# Mutations in a minibinder against the transcriptional regulator TrmB

A lone tyrosine is the only aromatic residue in the site considered here, a largely helical surface of the sugar-specific transcriptional regulator TrmB from Halopelagius. The target sequence may represent a single domain of that protein, and the binder is a helical minibinder of 74 residues.

Target sequence: MKSTQLTTENGTPEEQSPLSRDESLPSDLQSPRAKLVYLYLRQTEEESLEHLRTALDMKTITLYPVLGSLVEKGHVRSDGDRYVCR

Starting binder sequence: SRKLKDFSPVEMGMMMAILHYLSEKYGVPITFNSAKRFIKKNYEKVLEEVLNELEEEEDRRYARKFFEFVEEQN

Modelled complex:
Amino acid sequence: MKSTQLTTENGTPEEQSPLSRDESLPSDLQSPRAKLVYLYLRQTEEESLEHLRTALDMKTITLYPVLGSLVEKGHVRSDGDRYVCR
Amino acid sequence: SRKLKDFSPVEMGMMMAILHYLSEKYGVPITFNSAKRFIKKNYEKVLEEVLNELEEEEDRRYARKFFEFVEEQN
């Protein structure tokens, strides 16, 4: 009779990250375009849709849903045609 | 039975994207009712055009949901 030892998966709790400046992207941004728009707004803090379109060379059909996603996830606030990084 | 006011920010963003597309390409006024009428008259053509403009499958899913919402309106 063969015995098979069960391999237990031991997860070690990870310590908190180092205390250096935390400029990492929010972890729920999966699209490269969402990351790009967020990083741009993080740097500029606030921009109009038209400036975002021009600066990032994105079509409005792409940019509107990306901005909507950032607002829905709480990373950006909408104020008319302007968007503000939170 | 959903209403426009119940749209999430992503759903609203997709609606605005489509409204602006129709305005730029066909001169349709940027209003839901004008977009709805144009979409109902040109459903298959416009849906295919919008889907071809979108690069992400998630965005295509939201676009289809918007077109279905429009089809359900009177």

All structures and outcomes below are computed rather than measured, and real binding may differ from them. Each variant carries one mutation made in the incumbent, meaning the best design so far, and is compared with it. The first incumbent is the starting design, which the model cannot place on the target with confidence.

## The binder's first two helices and the approach to helix 1

When A to K at position 17 is introduced into the incumbent, predicted binding to the target is weakened. The mutation replaces a methyl group in binder helix 1 with a long, positively charged side chain. Neither design has a dependable placement on the target, so contacts cannot show whether size or charge is responsible. Alanine is retained.

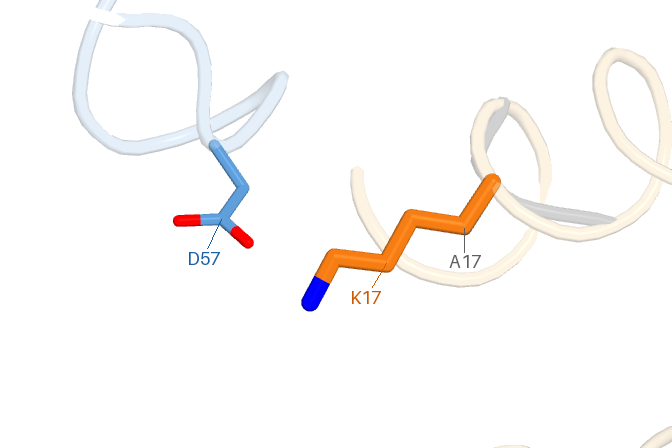
A to K at binder position 17, with the old binder laid onto the new pose, showing the old side chain in gray, the new one in orange and target D57 in blue. The close-ups each come from a single predicted structure, whose polar contacts are dashed; the description keeps to bonds found in a majority of the models.

Relative to the incumbent, M to L at position 14 is predicted to give an equivalent binder of the target. Leucine keeps this helix 1 position hydrophobic, exchanging a flexible thioether for a branched hydrocarbon. The binding mode remains uncertain with either residue, and the mutation is not carried forward.

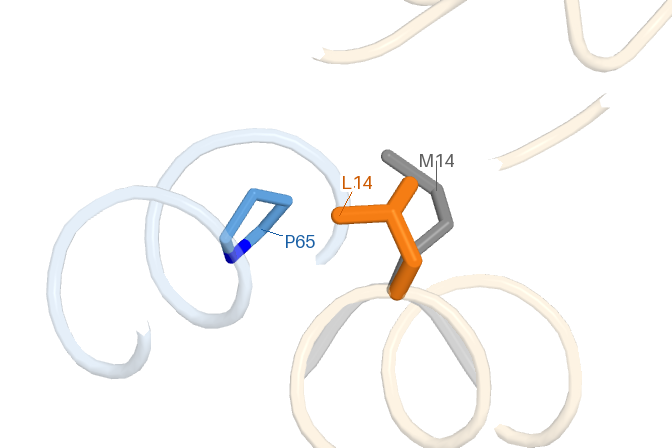
M to L at binder position 14, shown with target P65.

According to the model, V to L at position 50 likely has no appreciable effect on binding. In this variant the longer side chain, in binder helix 2, rests against target I61, whereas the incumbent's placement is too uncertain to assign contacts to the valine. Pairing two aliphatic side chains is chemically reasonable, but it brings no evident advantage here, and valine stays.

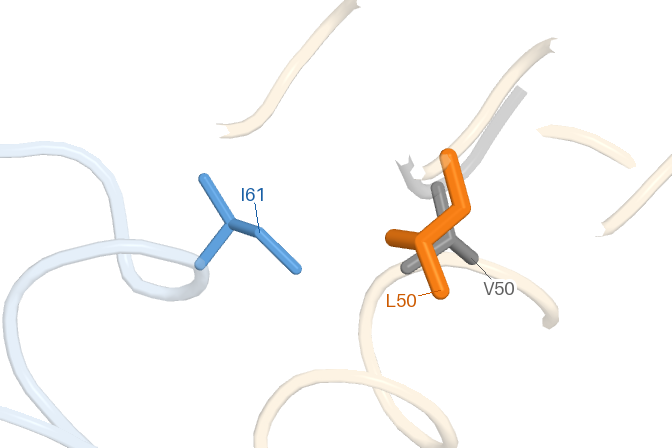
V to L at binder position 50, shown with target I61.

The computed outcome of Y to V at position 21 is a less stable complex with the target. Neither design docks in a well-defined way, so any explanation rests on general chemistry. Valine offers much less surface than tyrosine, and its beta-branched shape is poorly suited to a helix. Either property could matter at this position in binder helix 1, where tyrosine is kept.

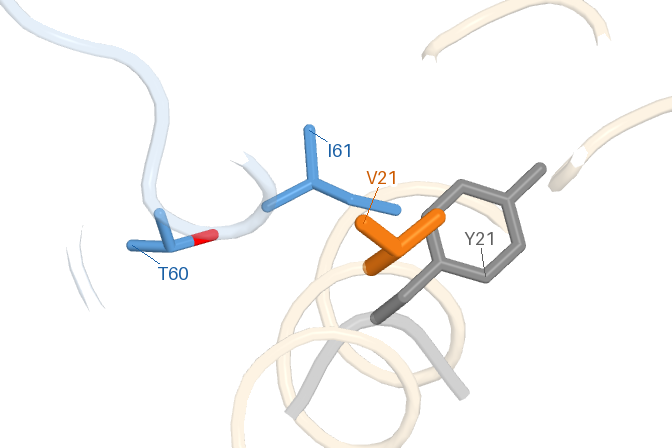
Y to V at binder position 21, shown with target T60 and I61.

S to T at position 8, compared with the incumbent, is predicted to preserve affinity for the target. This residue lies in the loop leading into binder helix 1, and threonine retains its hydroxyl while adding a methyl group. The orientation of the binder is still unresolved, and the starting design remains the incumbent.

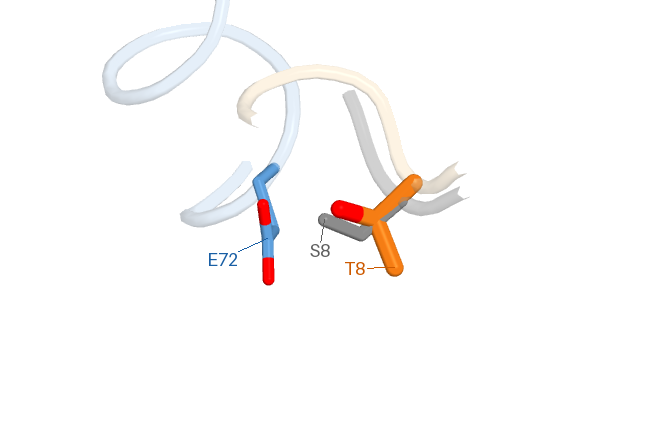
S to T at binder position 8, shown with target E72.

For the variant with A to G at position 17, predicted affinity is greatly increased relative to the incumbent. The binder now adopts a defined position, in which its G17 lies just within reach of target T60, I61 and Y64. Glycine usually costs a helix some stability, so the gain suggests a steric benefit: without a side chain here, helix 1 may settle closer to the target. This reading also fits the poorer result with lysine at the same position. The G17 variant becomes the incumbent.

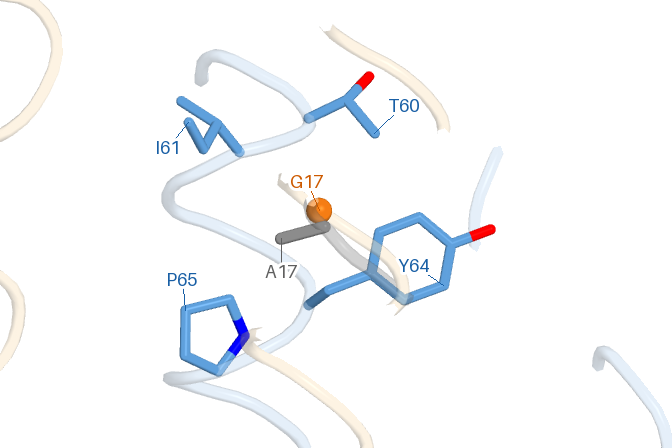
A to G at binder position 17, shown with target T60, I61, Y64 and P65.

## The target helix from I61 to E72

When L to R at position 54 is introduced into the incumbent, modelled binding is severely weakened. Binder L54, in the loop after helix 2, lies against target I61. Arginine still meets that residue and adds a hydrogen bond to its backbone. Elsewhere, the backbone of binder V10 gains a hydrogen bond to target E72 and binder V50 reaches target I61, while binder H20 loses its packing against target T60.

The added contacts do not account for so large a loss. A plausible inference is that a charged group is costly beside an isoleucine, which leucine can cover with no such penalty for shedding water. Leucine is retained.

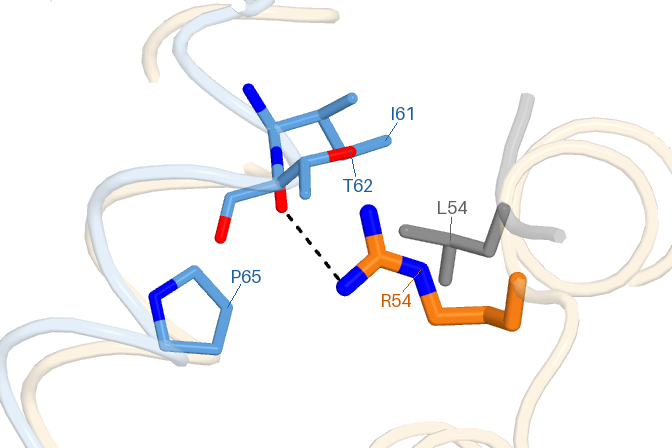
L to R at binder position 54, shown with target I61, T62 and P65.

Relative to the incumbent, S to D at position 8 is expected to make the design a poorer binder of the target. Serine only grazes target E72, whereas aspartate sets a negative charge close to that carboxylate. Repulsion is the likely cause, consistent with the earlier tolerance of neutral threonine, although that variant had no settled binding mode. Serine stays.

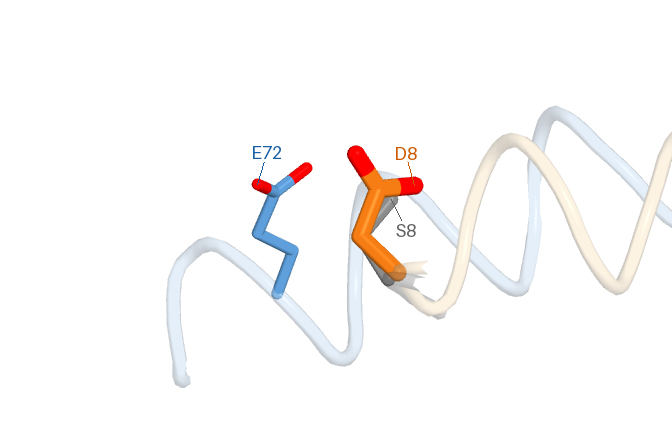
S to D at binder position 8, shown with target E72.

From the model's prediction, V to A at position 10 likely enhances binding by a wide margin. Valine, near the start of binder helix 1, sits against target S69 and E72. Alanine keeps the packing with E72, and its backbone now forms a hydrogen bond to that residue. Binder S8 also gains a hydrogen bond to target E72, binder E24 gains one to target T60, and binder V50 meets target I61, while binder P9 loses contact with target G68.

Backbone amides in the first turn of a helix lack partners within that helix and readily bind a carboxylate. The smaller side chain may let target E72 approach this turn more closely. A10 joins G17 in the incumbent.

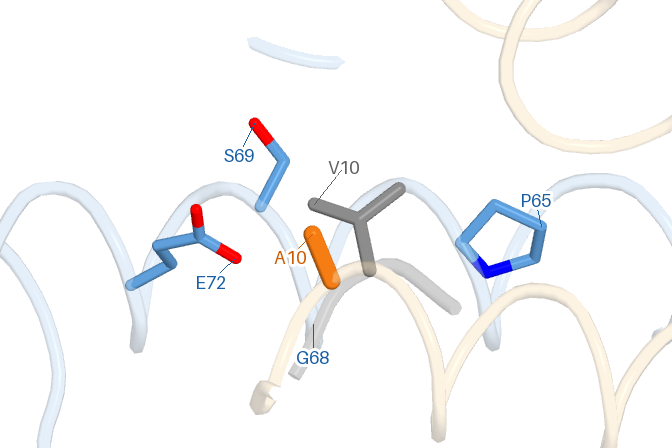
V to A at binder position 10, shown with target P65, G68, S69 and E72.

## The binder's acidic segment opposite target K59 and S31

The predicted outcome of E to R at position 53 is a strongly destabilized complex. Binder E53, at the end of helix 2, forms a salt bridge with target K59 and also leans on target I61. Arginine preserves the contact with I61 but loses the salt bridge. Reversing the charge probably turns attraction to the lysine into repulsion, and the mutation is discarded.

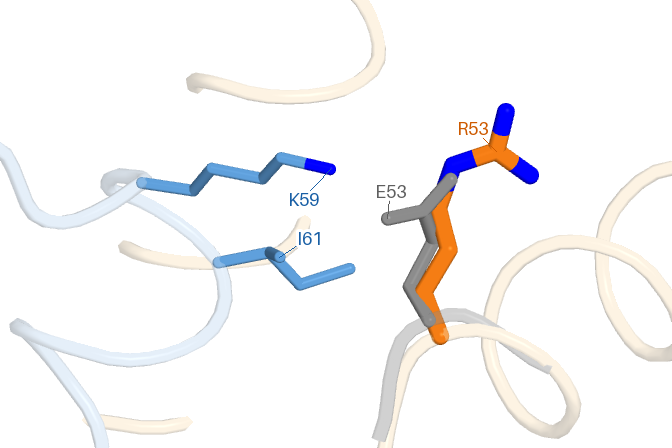
E to R at binder position 53, shown with target K59 and I61.

E to D at position 56, compared with the incumbent, is predicted to leave affinity about the same. The glutamate, in the loop between binder helices 2 and 3, packs against target S31, which the shorter aspartate only brushes. The charge is conserved, and the diminished packing appears to matter little. The incumbent keeps E56.

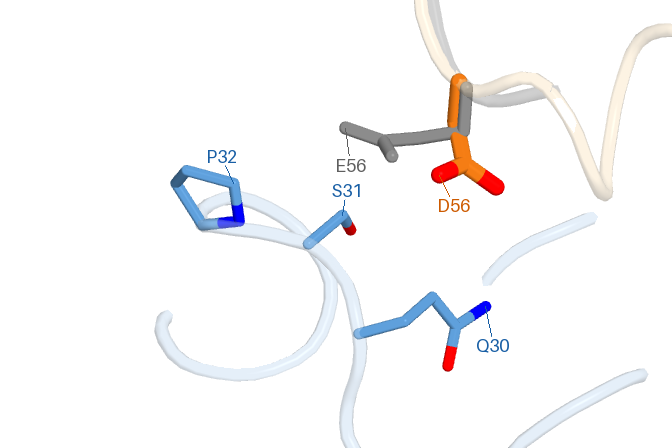
E to D at binder position 56, shown with target Q30, S31 and P32.

For the variant with E to Q at position 53, computed affinity is decreased relative to the incumbent. Glutamine has nearly the shape of glutamate and still lies against target I61, but it offers target K59 a hydrogen bond in place of the salt bridge. Together with the arginine variant, this points to charge as the important property: removing the negative charge is unfavorable, and reversing it is much more so. Glutamate is retained.

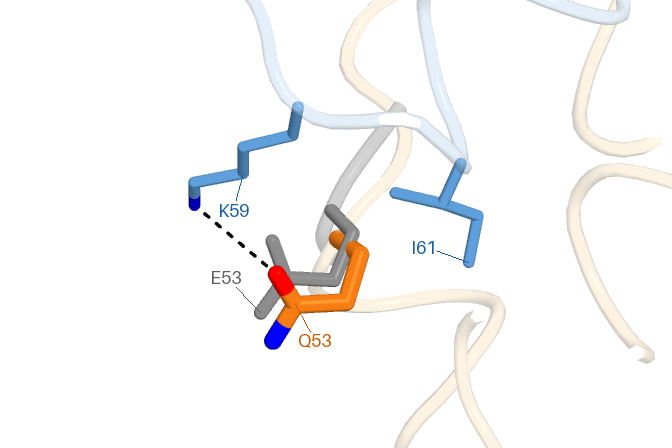
E to Q at binder position 53, shown with target K59 and I61.

## Binder helix 3 and its flanking loops

When D to T at position 59 is introduced into the incumbent, predicted binding to the target is improved. Binder D59, in helix 3, makes only marginal contact with target P65, whereas threonine packs against the proline. A neutral side chain bearing a methyl group probably suits that nonpolar ring better than a carboxylate does.

Contacts also shift elsewhere and may contribute. Binder P9 regains target G68, binder A10 meets target S69, and binder E56 forms a hydrogen bond to target S31, while the hydrogen bond between binder E24 and target T60 is lost. T59 is carried forward with A10 and G17.

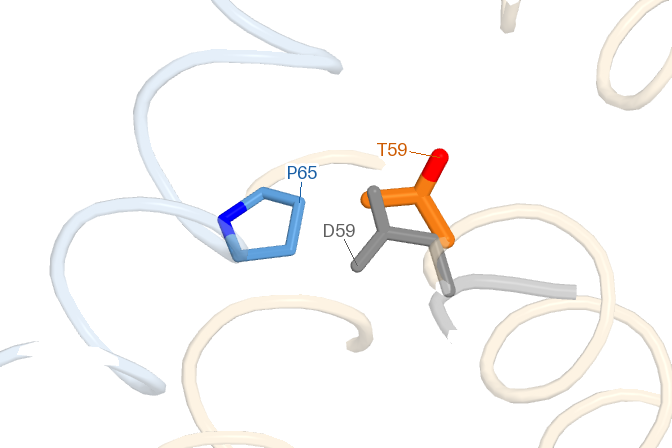
D to T at binder position 59, shown with target P65.

Relative to this new incumbent, E to D at position 56 is again predicted to yield an equivalent binder. Here the glutamate forms hydrogen bonds to target S31 and to the backbone of target R33, and it also packs against R33. Aspartate merely rests on S31. Binder A10 shifts its packing from target S69 to E72 and binder E24 recovers its hydrogen bond to target T60, while binder P9 and V50 lose their contacts with target G68 and I61, respectively.

The gains may offset the losses, or the hydrogen bonds of this loop may be worth little in competition with water. The mutation is not adopted.

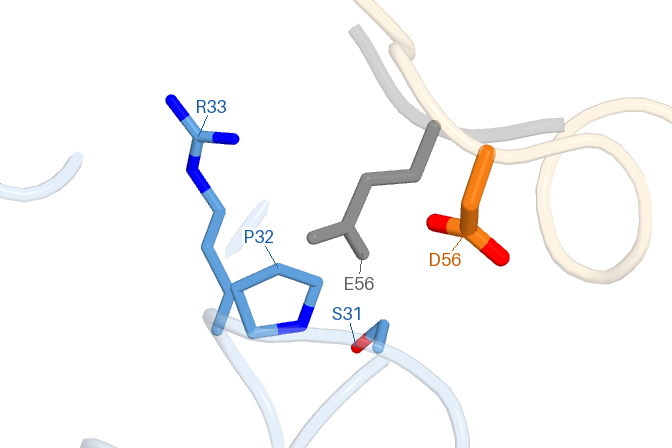
E to D at binder position 56, shown with target S31, P32 and R33.

By the model's account, N to Q at position 74 likely makes no difference to binding. This is the binder's C-terminal residue, and neither amide side chain makes a persistent contact with the target. An extra methylene group therefore has little to act on, and the incumbent is unchanged.

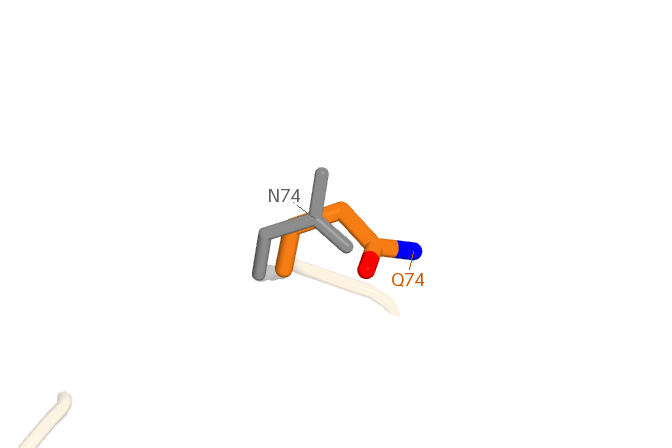
N to Q at binder position 74, with no target residue near enough to be drawn.

The modelled outcome of L to M at position 54 is a complex of essentially unchanged stability. Methionine covers target I61, as leucine does. Binder A10 trades packing on target S69 for E72, binder P9 loses target G68, and binder E56 gains packing on target S31 while losing its hydrogen bond to the backbone of target R33. Set beside the large penalty for arginine, this result suggests that position 54 needs hydrophobic character more than one exact shape. Leucine is kept.

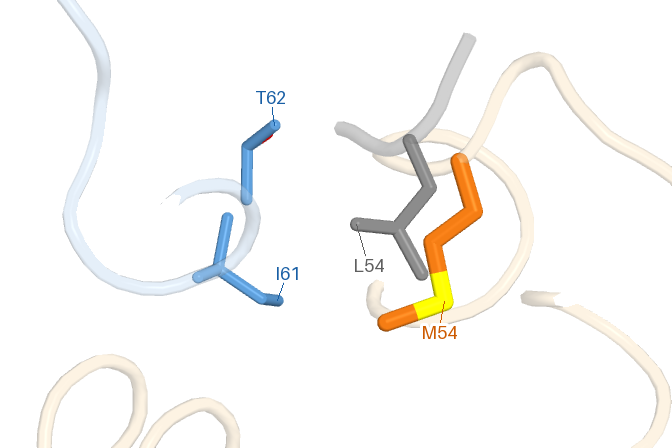
L to M at binder position 54, shown with target I61 and T62.

## The assembled interface

The best design overall combines A to G at position 17, V to A at position 10 and D to T at position 59. It is predicted to bind far better than the starting design, and its interface is modelled with confidence.

Final binder sequence: SRKLKDFSPAEMGMMMGILHYLSEKYGVPITFNSAKRFIKKNYEKVLEEVLNELEEEETRRYARKFFEFVEEQN

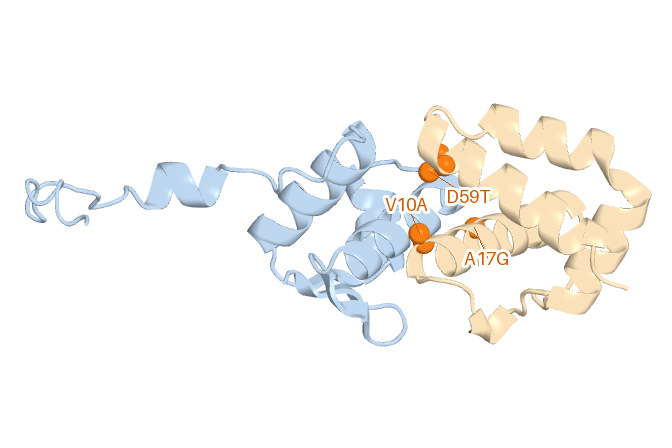
The whole final complex, with the target in pale blue, the binder in pale orange and the side chains that differ from the start as orange spheres.

The predictions favor a binder that covers target I61, Y64 and P65 with largely nonpolar surface. Binder Y21, V50 and L54 gather around I61, with methionine an acceptable substitute at position 54. Binder M16 and H20 lie against Y64, and H20 also hydrogen bonds to it and contacts target T60, although no mutation tests these two binder residues. Binder M14 and T59 meet P65, with threonine preferred to aspartate at position 59. Where helix 1 approaches the target, small residues are favored: glycine at position 17 and alanine at position 10.

Around this center, the predictions favor polar groups matched to the target's charges. Target E72 is served by the neutral S8 and the backbone of A10 on the binder, and target K59 by a negative charge at binder position 53. Binder E55 forms an untested salt bridge with target R33, while neighboring position 56 accepts either acidic residue. The changes the predictions advise against are lysine at binder position 17, valine in place of Y21, a negative charge beside target E72, a neutral or positive residue facing target K59, and arginine in place of the leucine that covers target I61.